The starting design was an antibody Fv directed at human eL32, a protein of the large ribosomal subunit. None of these binders was made or assayed, so all structures and outcomes are predictions.

Target sequence: AALRPLVKPKIVKKRTKKFIRHQSDRYVKIKRNWRKPRGIDNRVRRRFKGQILMPNIGYGSNKKTKHMLPSGFRKFLVHNVKELEVLLMCNKSYCAEIAHNVSSKNRKAIVERAAQLAIRVTNPNARLRSEENE

Starting design: VH: EVQLVQSGAEVKKPGESLKISCKGSGYSFAKYLIGWVRQMPGKGLEWMGIILPESGLTRYSPSFQGQVTISADKSITTAYLQWSSLKASDTAMYYCARTGPGGALAYWGQGTLVTVSS VL: DIVMTQTPLSSPVTLGQPASISCRSSQSLQLLEDIYELSWLQQRPGQPPRLLIYDASNRASGVPDRFSGSGAGTDFTLKISRVEAEDVGVYYCMQTLQFPYTFGGGTKVEIK

Computed backbone of the complex, before any changes:
């Protein structure tokens, strides 16, 4: 494959704040995970000025810059060591991100293999997140 | 101990073929990237390309694409740099190197001097 | 291709005095937050290159602490706090952010 200069595209983030559920700041039982309000008089559903915004397709990131780090590198989700070799075939710069459902043993193997291949991993020691109840 | 031992110096004429070698030991040869670096007399370093011996995957610098062939034989833990038709401008010192911490070239062979003259 | 520019081309220094070598890249070498894909190599006369610094600031195994690397973005510096006779040679910066990997033109350190 031909080697080409990497062109760093401009990354435009349309929204940097997470979408939070209406009234999640008032009630402990209302978790922050987004849920569409369905009440007749709900001001967020009716999109009143000053209310929190709802997710829609327009907030989607540009396909070319989606998953890019500030350096212009893309993250590639990997589940096993074999998926790492794919990154070596690309002219584009990638960092590996290990899927959260990968066991600690397999995560260690992926991190070791990435180091052998000179591939950087964004989450080598990811831990379970249990700050919010399901 | 990681070691890279290269084949001996070569004196060749233009138009001849040549294959020089880099034998790795002290590590799992097939699993690590091996790169080749050229240094023309009195000049700086130039990255030529790399190979992953396990799969045979190669990447070349544009300056060397089509000019040389990088290959490896993992059964004898040896990487190769090959020319089908040498030119006088190929006179240089050639190093192999293996990646280490941070993806940097941490382990270097002793170099192979290739001299191409009429 | 990322162009690497080193200055000075030659750095004559008195034994025991510091030396400072600059490397500038044509684009940012940042991979992650504080990780830059920049290494420094030393080539003593008649010898193969030797890795001194990786990730801009981390000394490789066996490298004396008189060598230090610093910098961010596109501007990087290698410093030798007290130059010794064995430090004579040519120093190269190298980027490993993207293929093709590229080197600076080299800086010759010599004793005056």
């Amino acid at each position: 494959a031909a080697l080409r200069p990497l062109v760093k595209p401009k990354i435009v983030k349309k929204r940097t704040k997470k979408f939070i559920r209406h009234q999640s700041d008032r009630y402990v039982k209302i978790k922050r995970n987004w849920r569409k309000p369905r009440g007749i008089d709900n001001r967020v559903r009716r999109r009143f000025k000053g209310q929190i915004l709802m997710p829609n397709i327009g907030y989607g990131s540009n396909k070319k810059t989606k998953h890019m780090l500030p350096s212009g590198f893309r993250k590639f989700l990997v589940h096993n060591v074999k998926e790492l070799e794919v990154l070596l075939m690309c002219n584009k710069s990638y960092c590996a991100e290990i899927a959260h459902n990968v066991s600690s043993k397999n995560r260690k193997a992926i991190v070791e293999r990435a180091a052998q291949l000179a591939i950087r991993v964004t989450n080598p020691n990811a831990r379970l997140r249990s700050e919010e109840n399901e | 101990e990681v070691q890279l031992v290269q084949s001996g110096a070569e004196v060749k004429k233009p138009g001849e073929s040549l294959k020089i070698s880099c034998k790795g030991s002290g590590y799992s040869f097939a699993k690590y990237l091996i790169g080749w670096v050229r240094q023309m007399p009195g000049k700086g370093l130039e990255w030529m390309g790399i190979i992953l011996p396990e799969s045979g995957l190669t990447r070349y610098s544009p300056s060397f694409q089509g000019q040389v062939t990088i290959s490896a034989d993992k059964s004898i833990t040896t990487a190769y740099l090959q020319w089908s038709s040498l030119k006088a401008s190929d006179t240089a010192m050639y190093y192999c190197a293996r990646t280490g911490p941070g993806g940097a070239l941490a382990y270097w062979g002793q170099g192979t001097l290739v001299t191409v003259s009429s | 291709d990322i162009v690497m520019t080193q200055t000075p081309l030659s750095s004559p220094v008195t034994l025991g005095q510091p030396a400072s070598i600059s490397c500038r890249s044509s684009q940012s070498l940042q991979l992650l937050e504080d990780i830059y894909e920049l290494s420094w190599l030393q080539q003593r006369p008649g010898q193969p290159p030797r890795l001194l610094i990786y990730d801009a600031s981390n000394r490789a195994s066996g490298v004396p602490d008189r060598f230090s690397g610093s910098g961010a973005g596109t501007d990087f510096t290698l410093k030798i706090s007290r130059v010794e006779a064995e430090d004579v040679g040519v120093y190269y910066c190298m980027q490993t952010l993207q293929f093709p990997y590229t080197f600076g033109g080299g800086t010759k350190v010599e004793i005056k």

Numbering runs sequentially along each chain. Antibody residues carry H: for the heavy chain or L: for the light chain, and residues without a prefix belong to the target.

The heavy chain sat mainly on helices. H:L33 and H:L52 rested against L117, H:L57 covered L88 and M89, and H:Y32 lay on Q116. R113 formed a salt bridge with H:E54 and a hydrogen bond with the backbone of H:K31. H:R59 hydrogen-bonded to N91 and to the backbone of L88 and C90.

In the light chain, L:L31 nestled against F73, C95 and R120, while L:E37 and L:D55 both formed salt bridges with R120. In CDR-L3, L:L97 touched F73 and L:Q98 touched L6. Each design below made one swap in the parent sequence, meaning the best design up to that point.

## Design 1: H:P101Y

With H:P101Y in CDR-H3, the design scored level with the parent sequence, which was retained. The proline had no stable target contact, and the much larger tyrosine only grazed R120. Contacts appeared elsewhere, including L:L32 against R120 and a hydrogen bond from L:Q98 to the backbone of L6, but brought no net benefit.

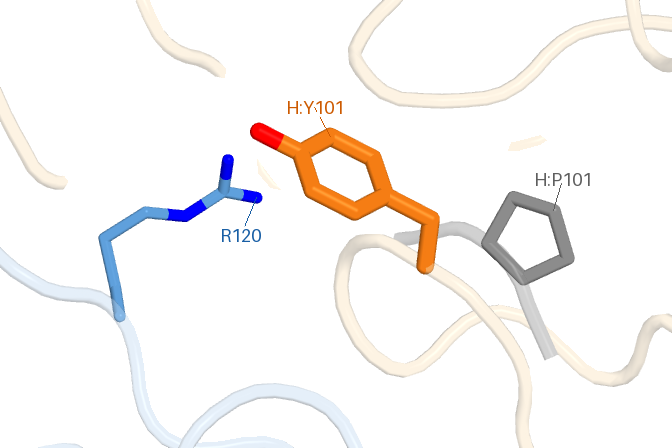
H:P101Y beside R120, with the old side chain in gray, the new one in orange and the target residue in blue. The close-ups each come from a single predicted structure, whose polar contacts are dashed; some don't hold up in repeat predictions, and the text doesn't count them.

## Design 2: L:D34G

L:D34G in CDR-L1 made no appreciable difference in silico and was not kept. Neither aspartate nor glycine held a contact with the target. The pose shifted, bringing L:F99 against A1, while H:R59 lost its hydrogen bonds to C90 and N91 and L:L31 left C95. These gains and losses may have offset each other.

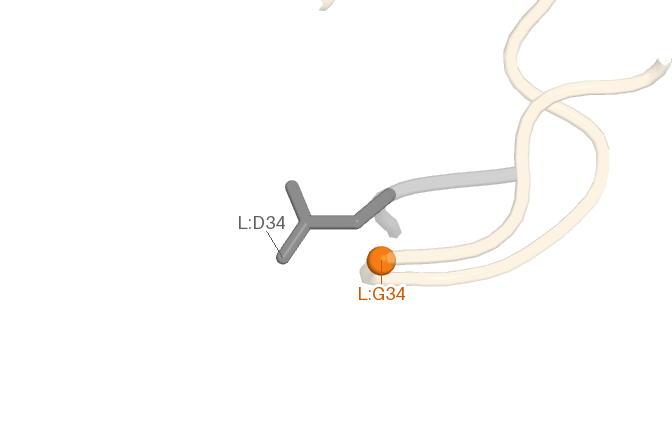
L:D34G, with no target residue near enough to be drawn.

## Design 3: L:Y101P

The CDR-L3 swap L:Y101P scored below the parent sequence and was dropped. The tyrosine had made no lasting target contact, yet with proline the antibody could not be placed reliably on eL32. Proline restricts the backbone and lacks an amide hydrogen, so it may have disturbed the shape of the loop.

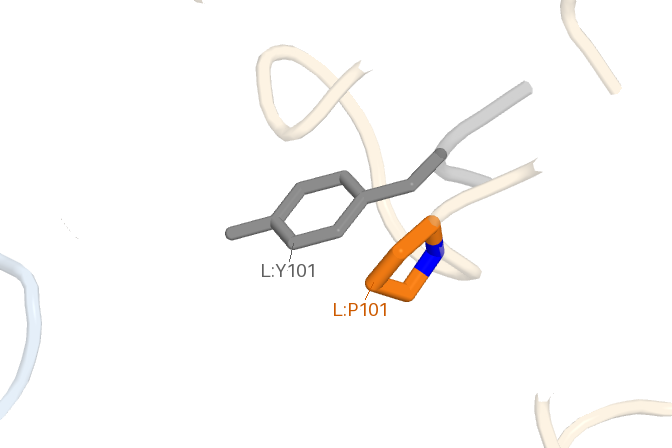
L:Y101P, with no target residue within drawing range.

## Design 4: L:E33D

L:E33D in CDR-L1 slightly outperformed the parent sequence in silico and was carried forward. The swap kept the negative charge on a shorter side chain, and neither residue engaged the target steadily. Elsewhere, L:F99 settled against N91. Any benefit was probably indirect, since the swapped residue had no contact to explain it.

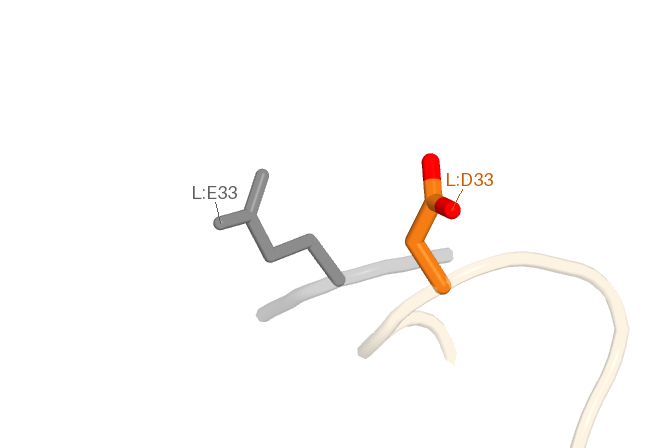
L:E33D, shown without target residues because none lay close enough.

## Design 5: L:F99K

L:F99K in CDR-L3 scored above the parent sequence, and this design took its place. The phenylalanine had rested on N91 and shared a backbone-to-backbone hydrogen bond with it. Lysine preserved both interactions and added a hydrogen bond to the backbone of C90, while H:R59 gained contact with M89. Lysine plausibly suited this target loop because its carbon chain could lie along N91 while its amino group reached a backbone carbonyl.

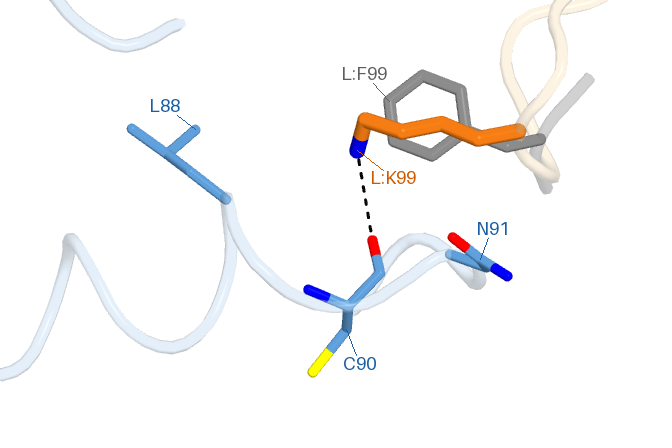
L:F99K with L88, C90 and N91.

## Design 6: H:Y32T

H:Y32T in CDR-H1 scored about the same as the parent sequence and was set aside. The tyrosine had lain against Q116, which the smaller threonine scarcely reached. H:K31 picked up contact with Q116, and the backbone of H:G102 hydrogen-bonded to R120, possibly compensating for the missing ring.

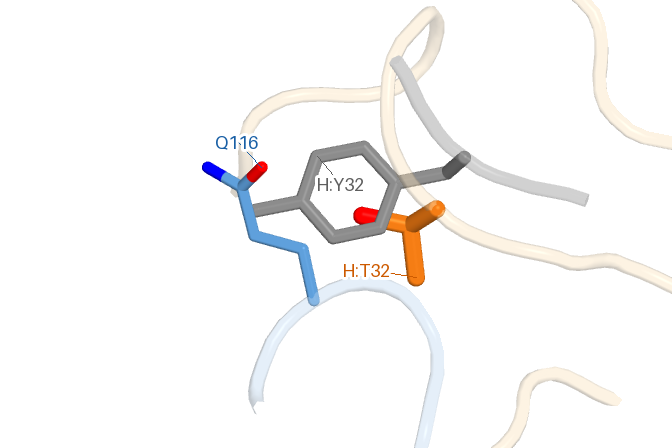
H:Y32T next to Q116.

## Design 7: L:D55E

The design carrying L:D55E in CDR-L2 scored slightly above the parent sequence and replaced it. Both aspartate and glutamate formed a salt bridge with R120. After the swap, L:E37 lost its own bridge to that arginine, and H:K31 came against Q116. The longer side chain may have met R120 at a better angle, although the contacts alone did not explain the small gain.

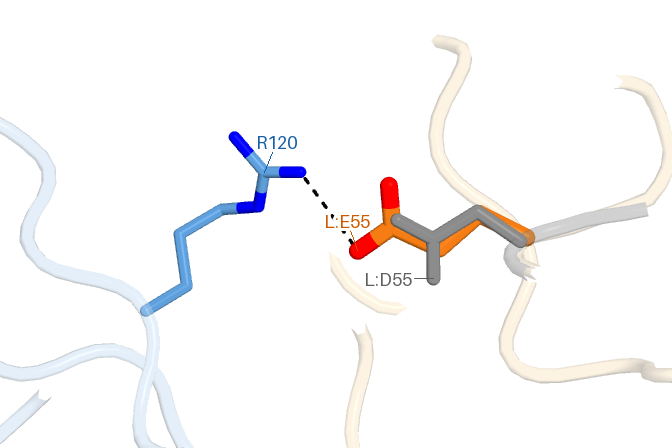
L:D55E next to R120.

## Design 8: H:T99H

H:T99H in CDR-H3 left the prediction essentially unchanged, so threonine stayed. It had only brushed Q116 and A118, and histidine made no persistent contact. This position appeared to contribute little with either residue.

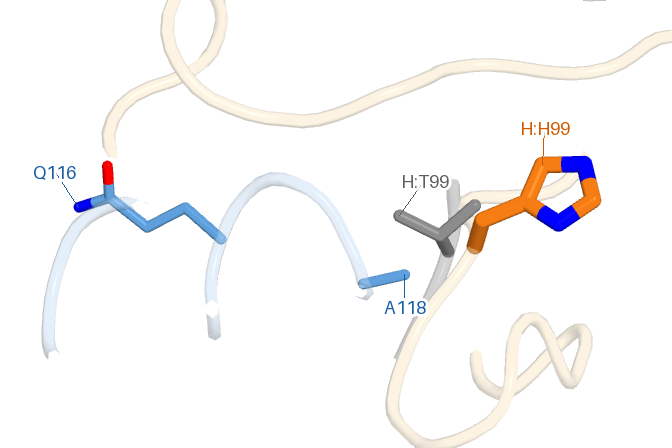
H:T99H with Q116 and A118.

## Design 9: H:L33I

The CDR-H1 swap H:L33I roughly matched the parent sequence and was not adopted. By this stage the leucine lay against L88, and isoleucine did the same. H:K31 gained contact with R113, and L:K99 added a hydrogen bond to the backbone of L88, without a clear advantage. The hydrophobic patch seemed to accept either branching pattern.

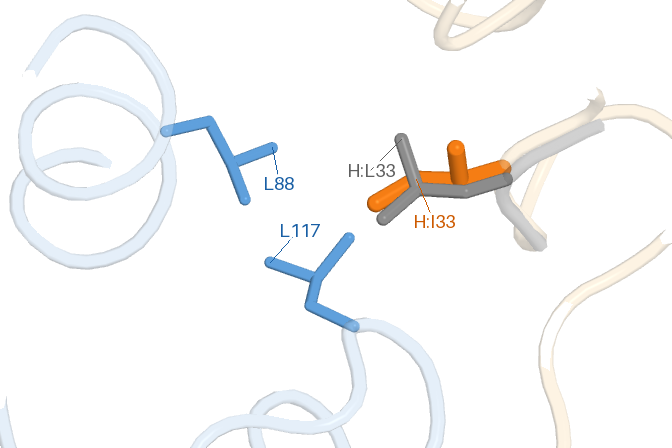
H:L33I with L88 and L117.

## Design 10: H:K31L

H:K31L in CDR-H1 scored on a par with the parent sequence, which stayed in place. The lysine had touched Q116 and hydrogen-bonded to R113 through its backbone, but it also put a positive charge near that arginine. Leucine removed the charge, yet the antibody took a different pose in which this residue merely skimmed K92. The result therefore said little about relieving the repulsion in the original pose.

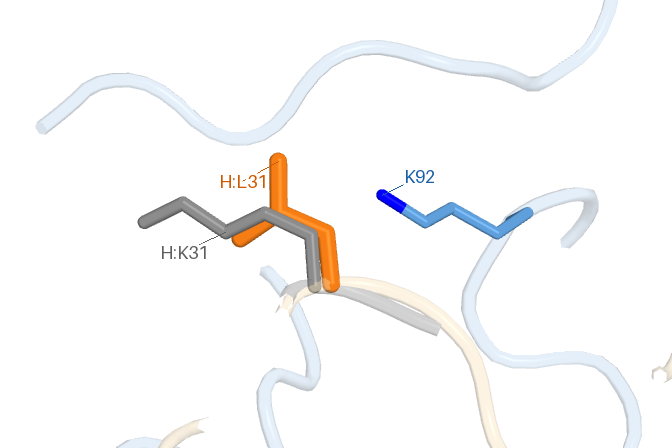
H:K31L with K92, the old binder overlaid on the new pose.

## Design 11: L:Q98T

No clear change in silico followed L:Q98T in CDR-L3, and glutamine was retained. It had leaned on K92, whereas threonine leaned on the neighboring N91. L:Q30 also came into contact with S71. Exchanging one partner for another along the same target loop appeared to be an even trade.

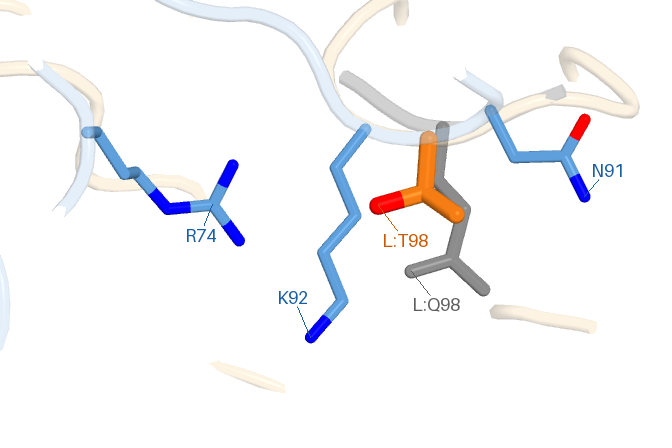
L:Q98T with R74, N91 and K92.

## Design 12: L:K99Y

L:K99Y underperformed the parent sequence in silico and was discarded. Tyrosine kept both the contact and the backbone pairing with N91, but lost the hydrogen bond to C90. H:R59 also came away from M89, and L:L97 from R74. Although a tyrosine hydroxyl can donate a hydrogen bond, the rigid ring probably could not place it where the lysine tip had been.

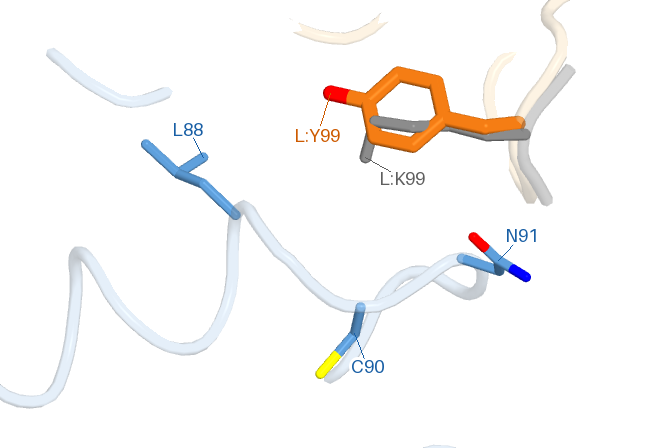
L:K99Y with L88, C90 and N91.

## Design 13: L:T96N

With L:T96N in CDR-L3, the design scored below the parent sequence and was not kept. The threonine backbone had hydrogen-bonded to S93, whereas asparagine lay against M89 in a different pose. Because the lost bond came from the backbone, the threonine side chain may have mattered by holding the loop in shape.

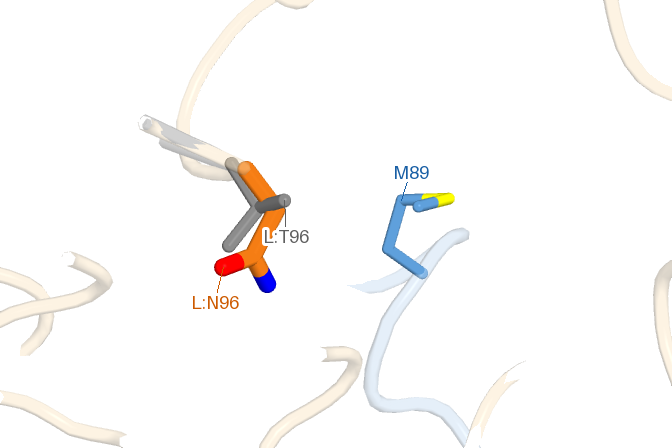
L:T96N with M89, the old binder superimposed on the new pose.

## Design 14: L:K99W

L:K99W scored far below the parent sequence, so lysine stayed. Tryptophan lost the hydrogen bonds to C90 and N91 and rested on K92 instead. H:L57 and H:R59 both lost their close fit against M89, and H:R59 lost its bond to N91. New CDR-L1 contacts with F73 did not make up the difference. The bulky indole likely fitted poorly where both antibody chains met the target.

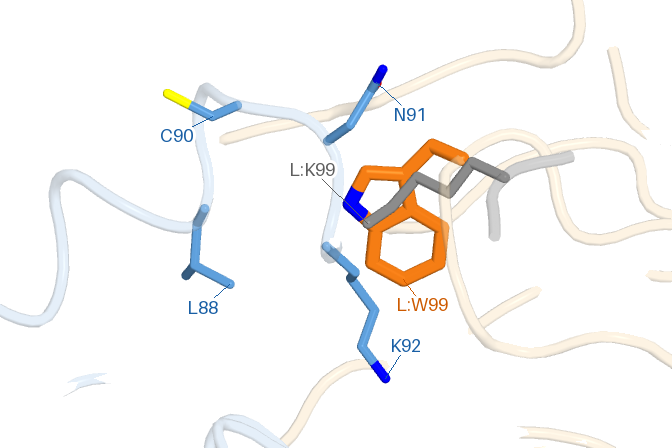
L:K99W with L88, C90, N91 and K92.

## Design 15: L:K99F

Restoring the starting residue with L:K99F underperformed the parent sequence by a wide margin in silico, and the swap was rejected. Phenylalanine retained the interactions with N91, but its side chain could not hydrogen-bond to C90, and H:L57 lost contact with M89. The direction agreed with design 5. The contacts did not clearly explain why this loss exceeded the earlier gain, though the parent sequence had since acquired L:D55E.

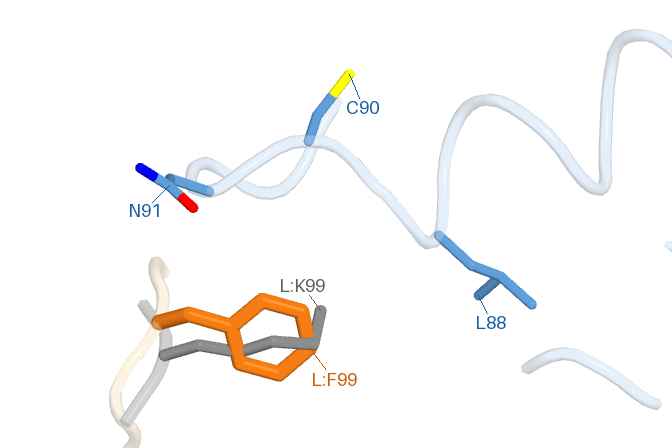
L:K99F with L88, C90 and N91.

## Design 16: H:E54D

H:E54D in CDR-H2 came out about even with the parent sequence and was not carried forward. Glutamate had formed a salt bridge with R113. The shorter aspartate lost it and sat near the like-charged E85, while L:L32 gained contact with K75. The local changes looked unfavorable, so the neutral result suggested that this bridge contributed little or was compensated.

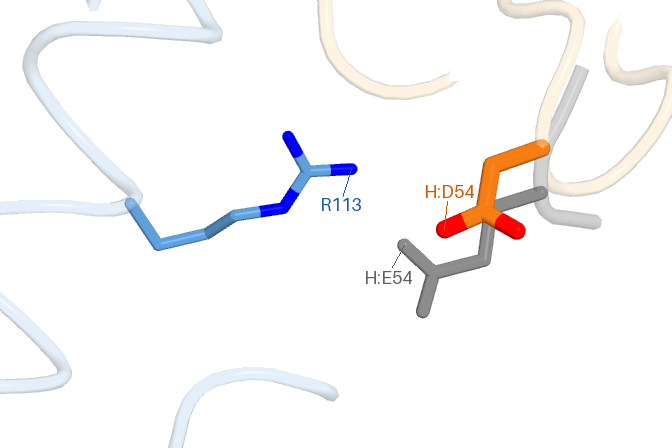
H:E54D next to R113.

## Design 17: L:T96H

L:T96H scored below the parent sequence, and threonine was kept. As with asparagine, the backbone hydrogen bond to S93 gave way to contact with M89 in a different pose. Both replacements are larger than threonine and lack its beta branch, which suggested that this part of CDR-L3 depended on a compact side chain.

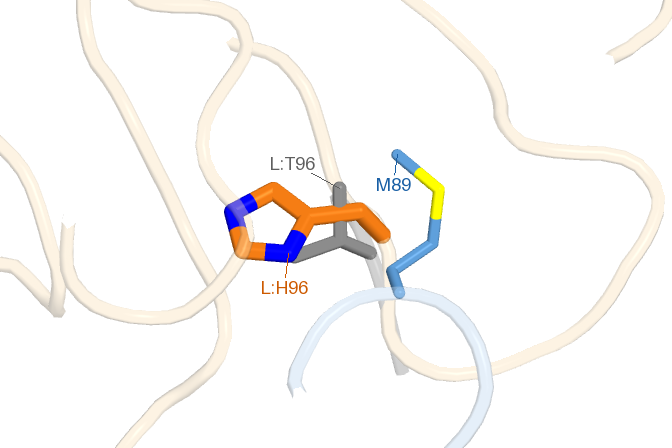
L:T96H with M89, the old binder laid over the new pose.

## The best design

Design 7, carrying L:E33D, L:F99K and L:D55E, was the best overall. It scored far above the starting design, and its interface was predicted with moderate confidence.

Final design: VH: EVQLVQSGAEVKKPGESLKISCKGSGYSFAKYLIGWVRQMPGKGLEWMGIILPESGLTRYSPSFQGQVTISADKSITTAYLQWSSLKASDTAMYYCARTGPGGALAYWGQGTLVTVSS VL: DIVMTQTPLSSPVTLGQPASISCRSSQSLQLLDDIYELSWLQQRPGQPPRLLIYEASNRASGVPDRFSGSGAGTDFTLKISRVEAEDVGVYYCMQTLQKPYTFGGGTKVEIK

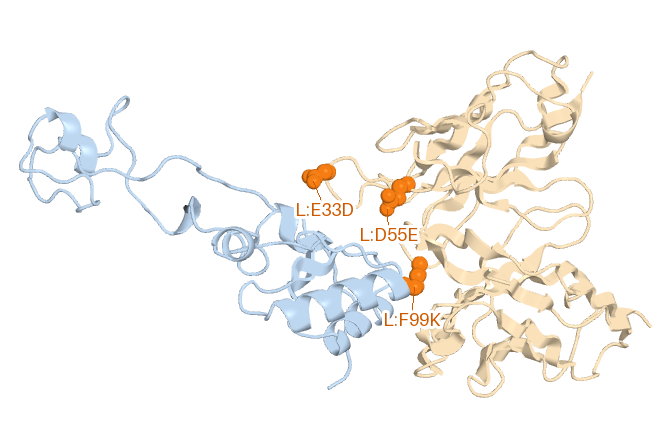
The whole final complex, with the target in pale blue, the binder in pale orange and side chains that differ from the start as orange spheres.

## What the predictions favored against eL32

The predictions favored a CDR-L3 that followed the target loop from C90 to S93, hydrogen-bonding through the backbones of L:T96, L:L97 and L:K99. The clearest side-chain preference was for lysine at L:99, probably because a long, flexible donor could reach the backbone of C90. An acid at L:55 paired with R120, with glutamate slightly preferred, and aspartate had a slight edge at L:33 despite making no steady contact.

Hydrophobic residues supplied much of the remaining interface: H:L33 and H:L57 around L88 and M89, H:L52 on L117, and L:L31 and L:L32 on C95. H:R59 added hydrogen bonds to L88, M89 and N91. Of these positions, only H:33 was varied, and it accepted isoleucine. The swaps tried near R113 and Q116, and those in CDR-H3, made little difference.

The predictions argued against aromatic residues at L:99, asparagine or histidine at L:96, and proline at L:101. Every swap that scored below its parent sequence lay in CDR-L3, which made the shape and hydrogen bonds of that loop the features most worth preserving.